The target is a stress-response A/B barrel domain-containing protein.

Target sequence: MVTHVVLVQPKAETTKEQIETVLKQAQALKDIIPGIQDAHGGKNLSQHTQGYQYGLVMHFDSMQHLQEYLPHPAHLIVAKEIVSLSDNLIEFNLAQ

Starting antibody Fv, with heavy and light chains each numbered sequentially: VH: EVQLVQSGAEVKKPGSSVKVSCKASGGTFSISAFSWVRQAPGQGLEWMGGIRPILDAINYAQKFQGRVTITADESTSTAYMELSSLRSEDTAVYYCARFQSDDSGTLKVSWGQGTLVTVSS VL: NFMLTQPHSVSESPGKTVTISCTRSSGSIGDYYVYWYQQRPGSAPTTVIYRNDKRPSGVPDRFSGSIDSSSNSASLTISGLKTEDEADYYCQSGDVFFLIAVFGGGTKLTVL

Here is the predicted structure of the unmutated complex.
Amino acid sequence: MVTHVVLVQPKAETTKEQIETVLKQAQALKDIIPGIQDAHGGKNLSQHTQGYQYGLVMHFDSMQHLQEYLPHPAHLIVAKEIVSLSDNLIEFNLAQ
Amino acid sequence: EVQLVQSGAEVKKPGSSVKVSCKASGGTFSISAFSWVRQAPGQGLEWMGGIRPILDAINYAQKFQGRVTITADESTSTAYMELSSLRSEDTAVYYCARFQSDDSGTLKVSWGQGTLVTVSS
Amino acid sequence: NFMLTQPHSVSESPGKTVTISCTRSSGSIGDYYVYWYQQRPGSAPTTVIYRNDKRPSGVPDRFSGSIDSSSNSASLTISGLKTEDEADYYCQSGDVFFLIAVFGGGTKLTVL
Repeated sequence: MVTHVVLVQPKAETTKEQIETVLKQAQALKDIIPGIQDAHGGKNLSQHTQGYQYGLVMHFDSMQHLQEYLPHPAHLIVAKEIVSLSDNLIEFNLAQ
Repeated sequence: EVQLVQSGAEVKKPGSSVKVSCKASGGTFSISAFSWVRQAPGQGLEWMGGIRPILDAINYAQKFQGRVTITADESTSTAYMELSSLRSEDTAVYYCARFQSDDSGTLKVSWGQGTLVTVSS
Repeated sequence: NFMLTQPHSVSESPGKTVTISCTRSSGSIGDYYVYWYQQRPGSAPTTVIYRNDKRPSGVPDRFSGSIDSSSNSASLTISGLKTEDEADYYCQSGDVFFLIAVFGGGTKLTVL
């Protein structure tokens, strides 16, 4: 199992509605792209965020499923929107 | 092969820099992954680094960290690799490669024609 | 963090089958997909196998790839050898979308 985490630092002009909409679209990818066990996205509840106010956590069946996810056209549509709304992103992957 | 066109051969002096371009056609530039790979005379392929333009994600092989800069210009569909502080052992053919997946999981892979960089005094 | 070891050279007669190995030094060969590239003298590489065992369009089905977890290796198998198959062959592990790649040292295939 591989855990895939994306932390999002929104642009100053990005609204809460915009981020929440795109995170819902990201979570819905589990119904489209094979090998996603679950997907959760939302507001960072920490007080120490360094501007990374939102995040997405996905669990994949294998590293190979994550490798197929990253270039998948459905994922890239969502990724493009997240990038357009953000100043920065941090990506973290963990194998178990 | 026809989808990636690299800049022409260059002759450089030690200590200078070279910037190689790789112009892509077809597909969507931003969703591709681009790798830079070099091959010294009589030697194997050596990965230098790569870029995913959609995320502005860049990584370099440790050997080249601090000397290589990889960039992409979406408006011209062109990836670039710049290698600084050139030495004679940097004489090589430099290749770009483009990787893009479709909806069915089929991977499209293209290689540029290669750019010979000769470093000599 | 890991190395890929290939035989320096292999040779075989036309019509026969050759297998080129690619052994990973540490960690599991299954951690990443394996790619195989063909390079003829004076030419850019071309991809003959991607994602362990898949062929790009235009690559003959006599080229096949496999993974062997017990030997921690990948293999490229070329059946029905033709003189045009004489080339250098490279394996690559890692993932270009993770921006990680490790190449094997290459294998010169001679078709006698």

All structures and binding changes here are computed predictions, not laboratory measurements.

Trial 1. Is tyrosine in place of heavy Ser101 predicted to be affinity-enhancing, affinity-reducing or neutral?

Result: Affinity-reducing. The CDR-H3 serine rests against target Pro71, while the variant has no reliable placement, suggesting too little room for a ring. The starting sequence remains the working design, the best so far and the basis for each comparison.

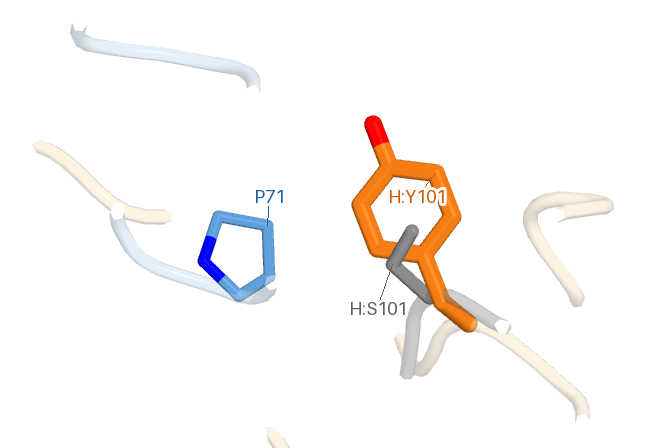
Tyrosine in place of heavy Ser101 beside target Pro71, with the old side chain gray, the new one orange and target residues blue. These views use one predicted model apiece and draw its polar contacts as dashes; the text goes by what most predictions agree on, which may be fewer bonds.

Trial 2. If the binder carried arginine in place of heavy Ile54, would its predicted binding get stronger?

Result: No, it would be expected to weaken. This CDR-H2 isoleucine lies against target Leu76 and Lys80. The arginine's contacts are uncertain, but a positive charge probably suits neither the greasy leucine nor the like-charged lysine.

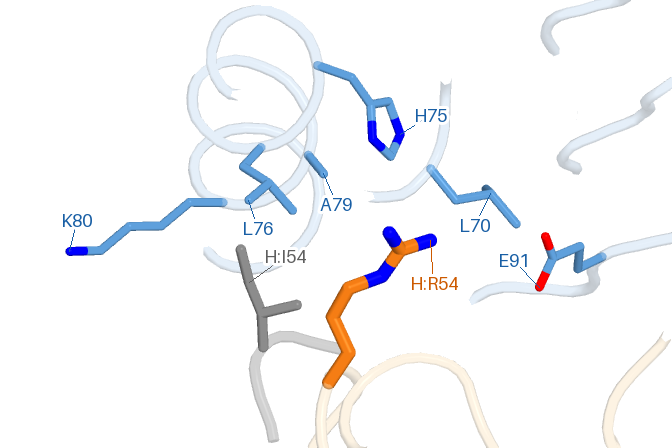
Arginine in place of heavy Ile54, near target Leu76, Ala79 and Lys80.

Trial 3. What does tyrosine in place of light Ile100 do to affinity?

Result: Nothing meaningful; predicted affinity holds steady. Neither residue makes lasting contact with the target from this CDR-L3 position, which may explain the tolerance. The working design keeps isoleucine.

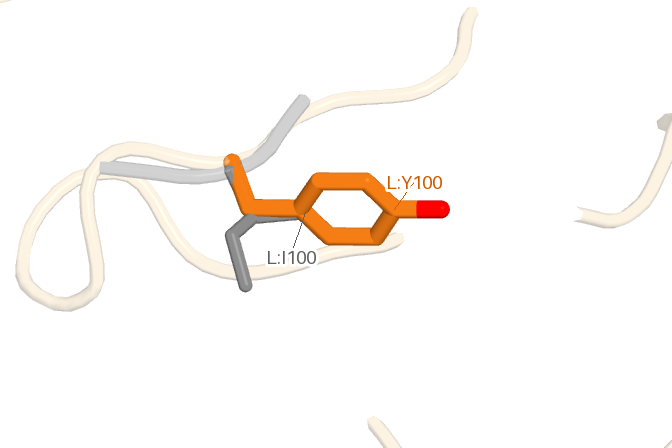
Tyrosine in place of light Ile100, with no target residue near enough to draw.

Trial 4. How should lysine in place of heavy Ser101 be classified: enhancing, reducing or neutral?

Result: Affinity-reducing, by prediction. Serine touches target Pro71, whereas the lysine variant cannot be placed with confidence. A long, flexible side chain fares poorly just as a ring does, hinting that size is the shared problem.

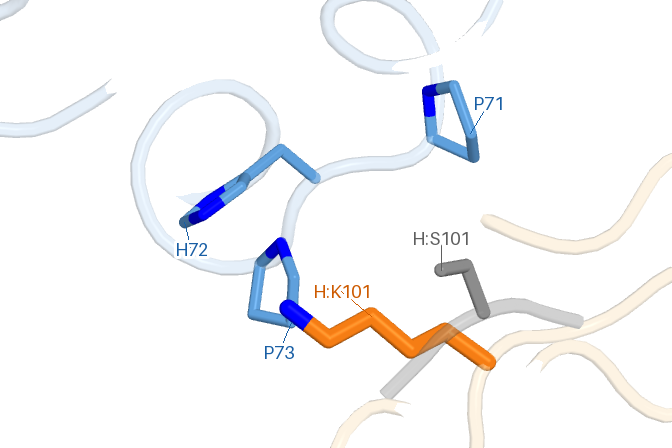
Lysine in place of heavy Ser101, overlaid on the earlier pose beside target Pro71, His72 and Pro73.

Trial 5. With phenylalanine in place of heavy Ser101 and alanine in place of light Tyr33, would binding get stronger?

Result: No, it is predicted to weaken, and the binding arrangement becomes uncertain. Light Tyr33, in CDR-L1, lies along target Gln64, Gln67 and Glu68 and hydrogen-bonds to the glutamate. Alanine has neither ring nor hydroxyl, while phenylalanine adds bulk where serine meets target Pro71. Either swap could be responsible.

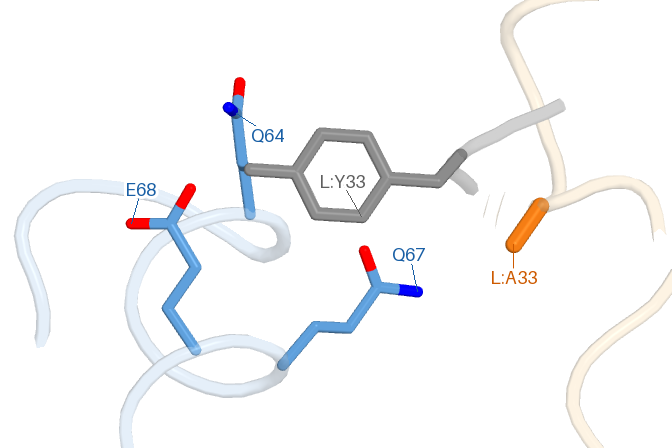
Alanine in place of light Tyr33, beside target Gln64, Gln67 and Glu68.

Trial 6. What does methionine in place of heavy Ile31 do to affinity?

Result: It raises predicted affinity. Both residues lean on target Leu76 from CDR-H1, so the contacts alone do not explain the gain. Unbranched, flexible methionine may fit that nonpolar surface more comfortably. The swap joins the working design.

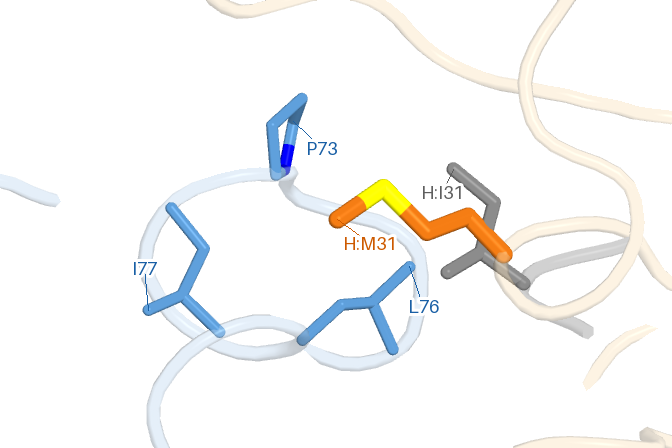
Methionine in place of heavy Ile31, near target Pro73, Leu76 and Ile77.

Trial 7. Does glycine in place of heavy Asp102 count as enhancing, reducing or neutral?

Result: Strongly affinity-reducing in the prediction. The aspartate only grazes target Pro73, too little to explain the loss, yet the variant has no dependable pose. Glycine may loosen a CDR-H3 shape that neighbouring residues rely on.

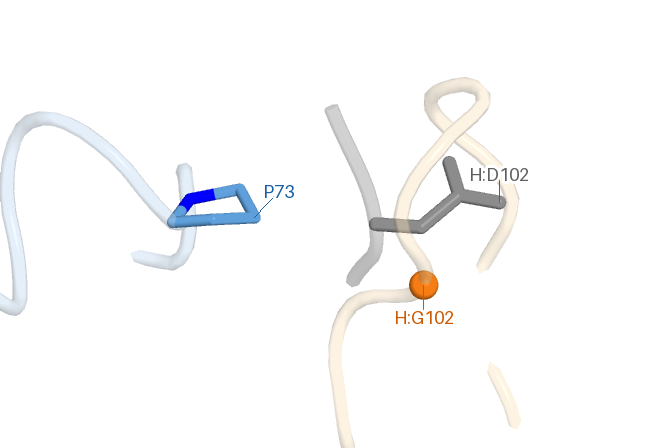
Glycine in place of heavy Asp102, beside target Pro73.

Trial 8. If the binder carried arginine in place of light Tyr33 and tyrosine in place of light Asp95, would it bind more tightly?

Result: No, predicted binding is far weaker. Both original residues touch target Gln67, and light Tyr33 also hydrogen-bonds to target Glu68. The new contacts are unresolved. Arginine could in principle pair with glutamate, but losing the ring or crowding CDR-L3 may outweigh that attraction.

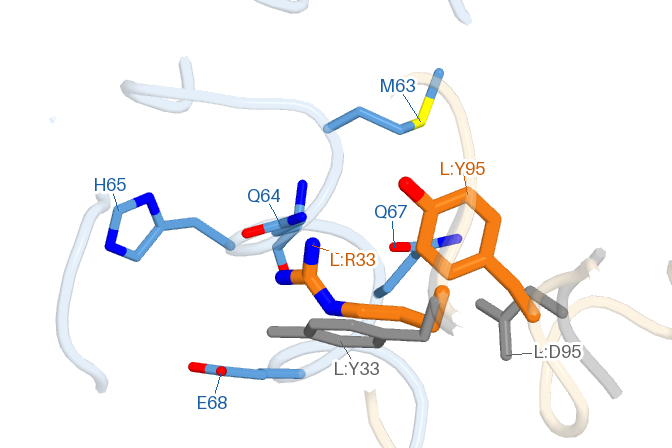
Arginine in place of light Tyr33 and tyrosine in place of light Asp95, overlaid on the earlier pose near target Gln64, Gln67 and Glu68.

Trial 9. What do lysine in place of light Tyr33 and tryptophan in place of light Phe97 do to affinity?

Result: They lower predicted affinity sharply, leaving no trustworthy pose. Light Phe97, in CDR-L3, nestles against target Leu70 and Pro71, where tryptophan may be too large. Lysine also lacks the flat face that tyrosine lays along the target helix. The two effects cannot be separated.

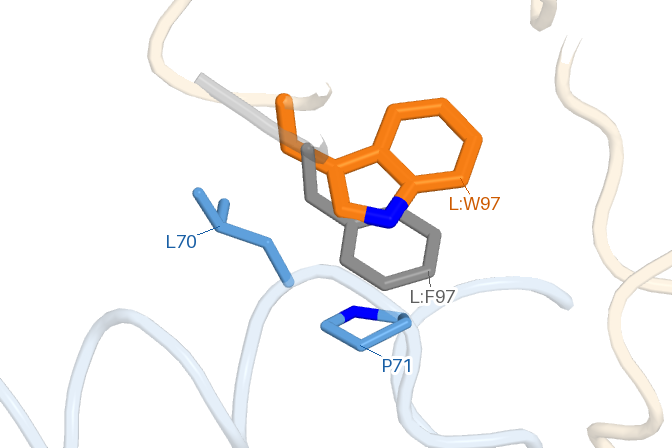
Tryptophan in place of light Phe97, beside target Leu70 and Pro71.

Trial 10. Is asparagine in place of light Phe98 enhancing, reducing or neutral?

Result: Strongly affinity-enhancing, as modelled. This CDR-L3 phenylalanine covers target Met63, Leu66, Gln67 and Leu70, while asparagine merely brushes target Glu91. However, the binder shifts: heavy Met31 gains target Pro73 and Ile77, and heavy Leu55 gains target Ala79. Meanwhile heavy Asp103 leaves target Pro73, and light Asp95 leaves target Gln67. The ring, for all its contacts, may hold the binder away from a better overall fit. Asparagine is carried forward.

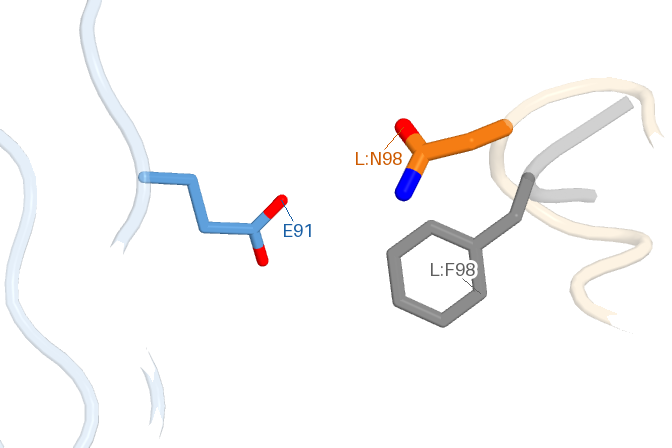
Asparagine in place of light Phe98 near target Glu91, with the old binder overlaid on the new pose.

Trial 11. If this working design carried tyrosine in place of heavy Ser101, would binding get stronger?

Result: No, it would be expected to weaken greatly. Serine now hydrogen-bonds to the backbone of target Pro71 as well as touching that residue. The tyrosine variant again lacks a convincing placement, probably because its ring prevents so close an approach.

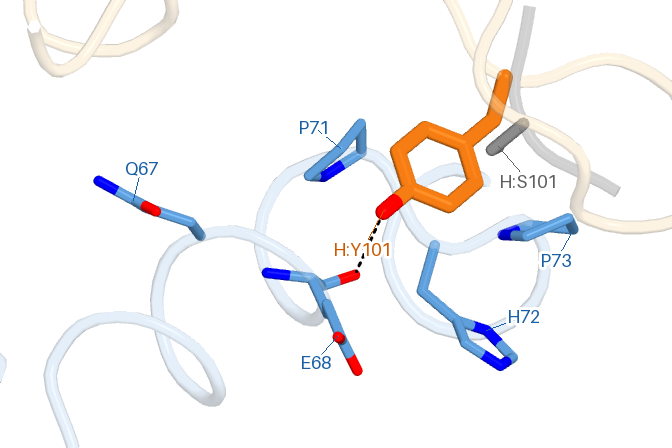
Tyrosine in place of heavy Ser101, near target Glu68, Pro71 and Pro73.

Trial 12. What do proline in place of heavy Thr106 and phenylalanine in place of light Ala101 do to affinity?

Result: They raise predicted affinity. In CDR-H3, threonine has no consistent target contact, whereas proline meets target Glu68 and may stiffen the loop. Light position 101 makes no lasting contact before or after. Heavy Ser101 gives up its packing against target Pro71, as does light Phe97 against target Leu76. Neither swap can take sole credit, and both are kept.

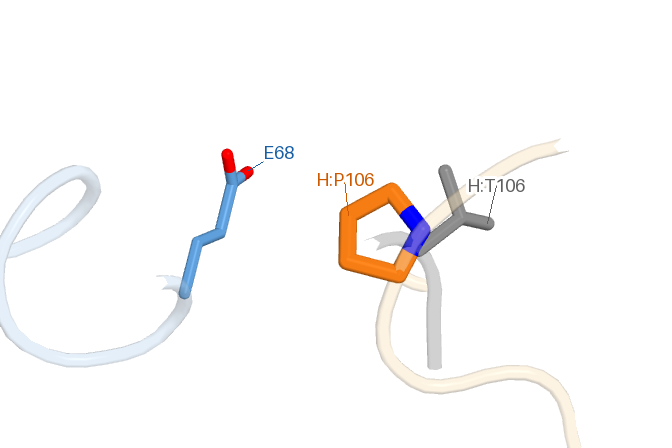
Proline in place of heavy Thr106, beside target Glu68.

Trial 13. How should isoleucine in place of light Phe97 be classified?

Result: Strongly affinity-reducing, by prediction. Phenylalanine spans target Leu70 and His75, but isoleucine reaches only the leucine. Light Asn98 also loses a hydrogen bond to target Glu91, and heavy Leu55 loses target Lys80. The ring's reach and shape seem to matter beyond its nonpolar character.

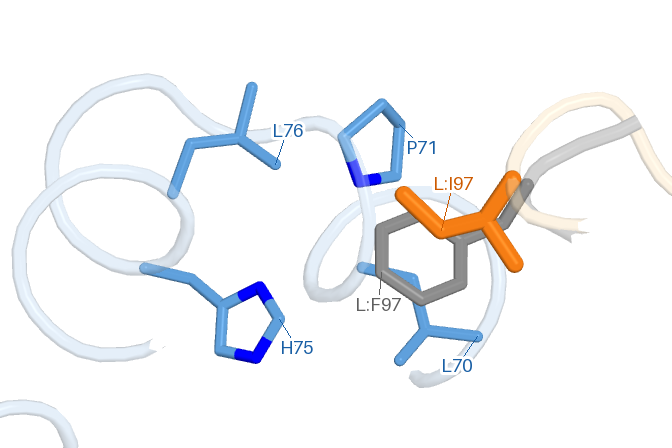
Isoleucine in place of light Phe97, near target Leu70, Pro71, His75 and Leu76.

Trial 14. With valine in place of heavy Met31 and lysine in place of heavy Pro106, would binding get stronger?

Result: No, predicted binding weakens greatly. Methionine reaches target Pro73, Leu76 and Ile77, while the shorter valine retains only Leu76. Lysine loses proline's contact with target Glu68 despite its complementary charge. Light Phe97 regains target Leu76, apparently too little to compensate, and either swap may drive the decline.

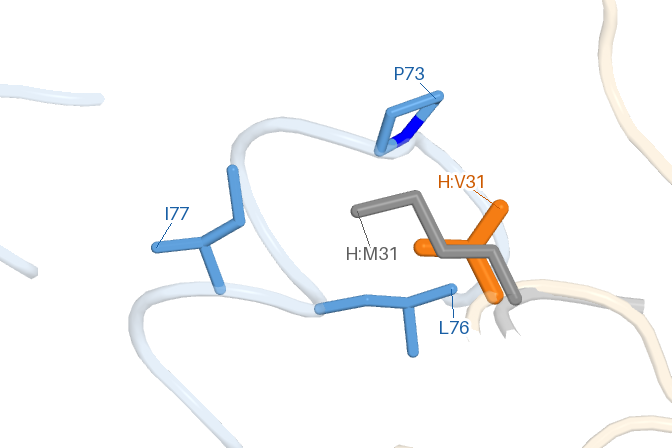
Valine in place of heavy Met31, near target Pro73, Leu76 and Ile77.

Trial 15. What do tryptophan in place of heavy Met31 and methionine in place of heavy Leu55 do to affinity?

Result: They lower predicted affinity steeply. Heavy Met31 fits against target Pro73, Leu76 and Ile77, and heavy Leu55 against target Ala79 and Lys80. The variant's contacts cannot be assigned reliably. Tryptophan may overfill its site, though the loss of leucine's branched shape could also matter.

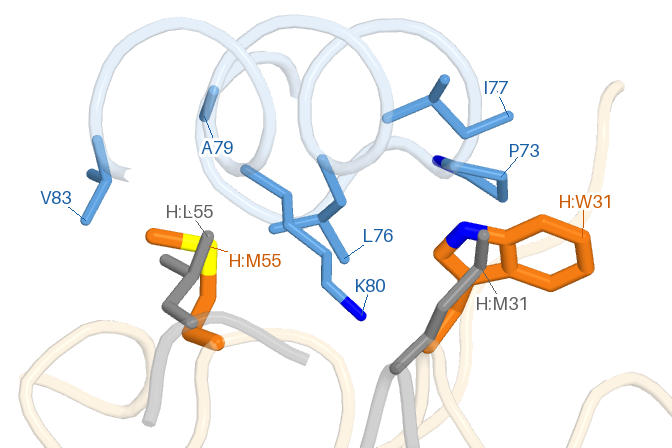
Tryptophan in place of heavy Met31 and methionine in place of heavy Leu55, near target Pro73, Leu76, Ile77, Ala79 and Lys80.

Which design ranks best overall?

The working design from trial 12 does, with a confidently modelled interface and far better predicted binding than the start. It carries heavy Met31 and Pro106 with light Asn98 and Phe101.

Final sequence: VH: EVQLVQSGAEVKKPGSSVKVSCKASGGTFSMSAFSWVRQAPGQGLEWMGGIRPILDAINYAQKFQGRVTITADESTSTAYMELSSLRSEDTAVYYCARFQSDDSGPLKVSWGQGTLVTVSS VL: NFMLTQPHSVSESPGKTVTISCTRSSGSIGDYYVYWYQQRPGSAPTTVIYRNDKRPSGVPDRFSGSIDSSSNSASLTISGLKTEDEADYYCQSGDVFNLIFVFGGGTKLTVL

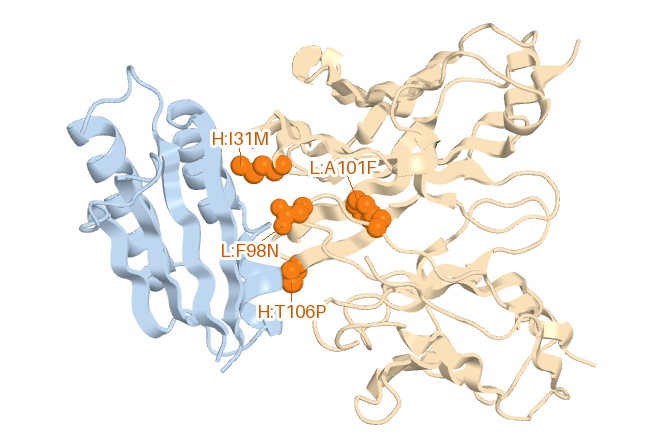
The final complex, with the target pale blue, the binder pale orange and side chains that differ from the start as orange spheres.

What does this target want from a binder?

The predictions favor nonpolar side chains along the target's helical stretch from Pro73 to Lys80: a flexible methionine at heavy 31, supported by heavy Ile54 and Leu55. Target Leu70 and His75 suit the aromatic ring of light Phe97. Around target Gln67 and Glu68, the favored design mixes packing with polar bonds: light Tyr32 touches the glutamine, while the glutamate takes a hydrogen bond from light Tyr33, a salt bridge from light Arg51 and contact from heavy Pro106. Heavy Leu107 covers target Pro71, and a small polar asparagine at light 98 bonds to target Glu91.

The predictions disfavor large side chains at heavy 101, glycine at heavy 102, arginine at heavy 54, isoleucine at light 97 and phenylalanine at light 98. Replacing light Tyr33, or putting valine or tryptophan at heavy 31, also looks unfavorable, though that evidence comes only from paired swaps.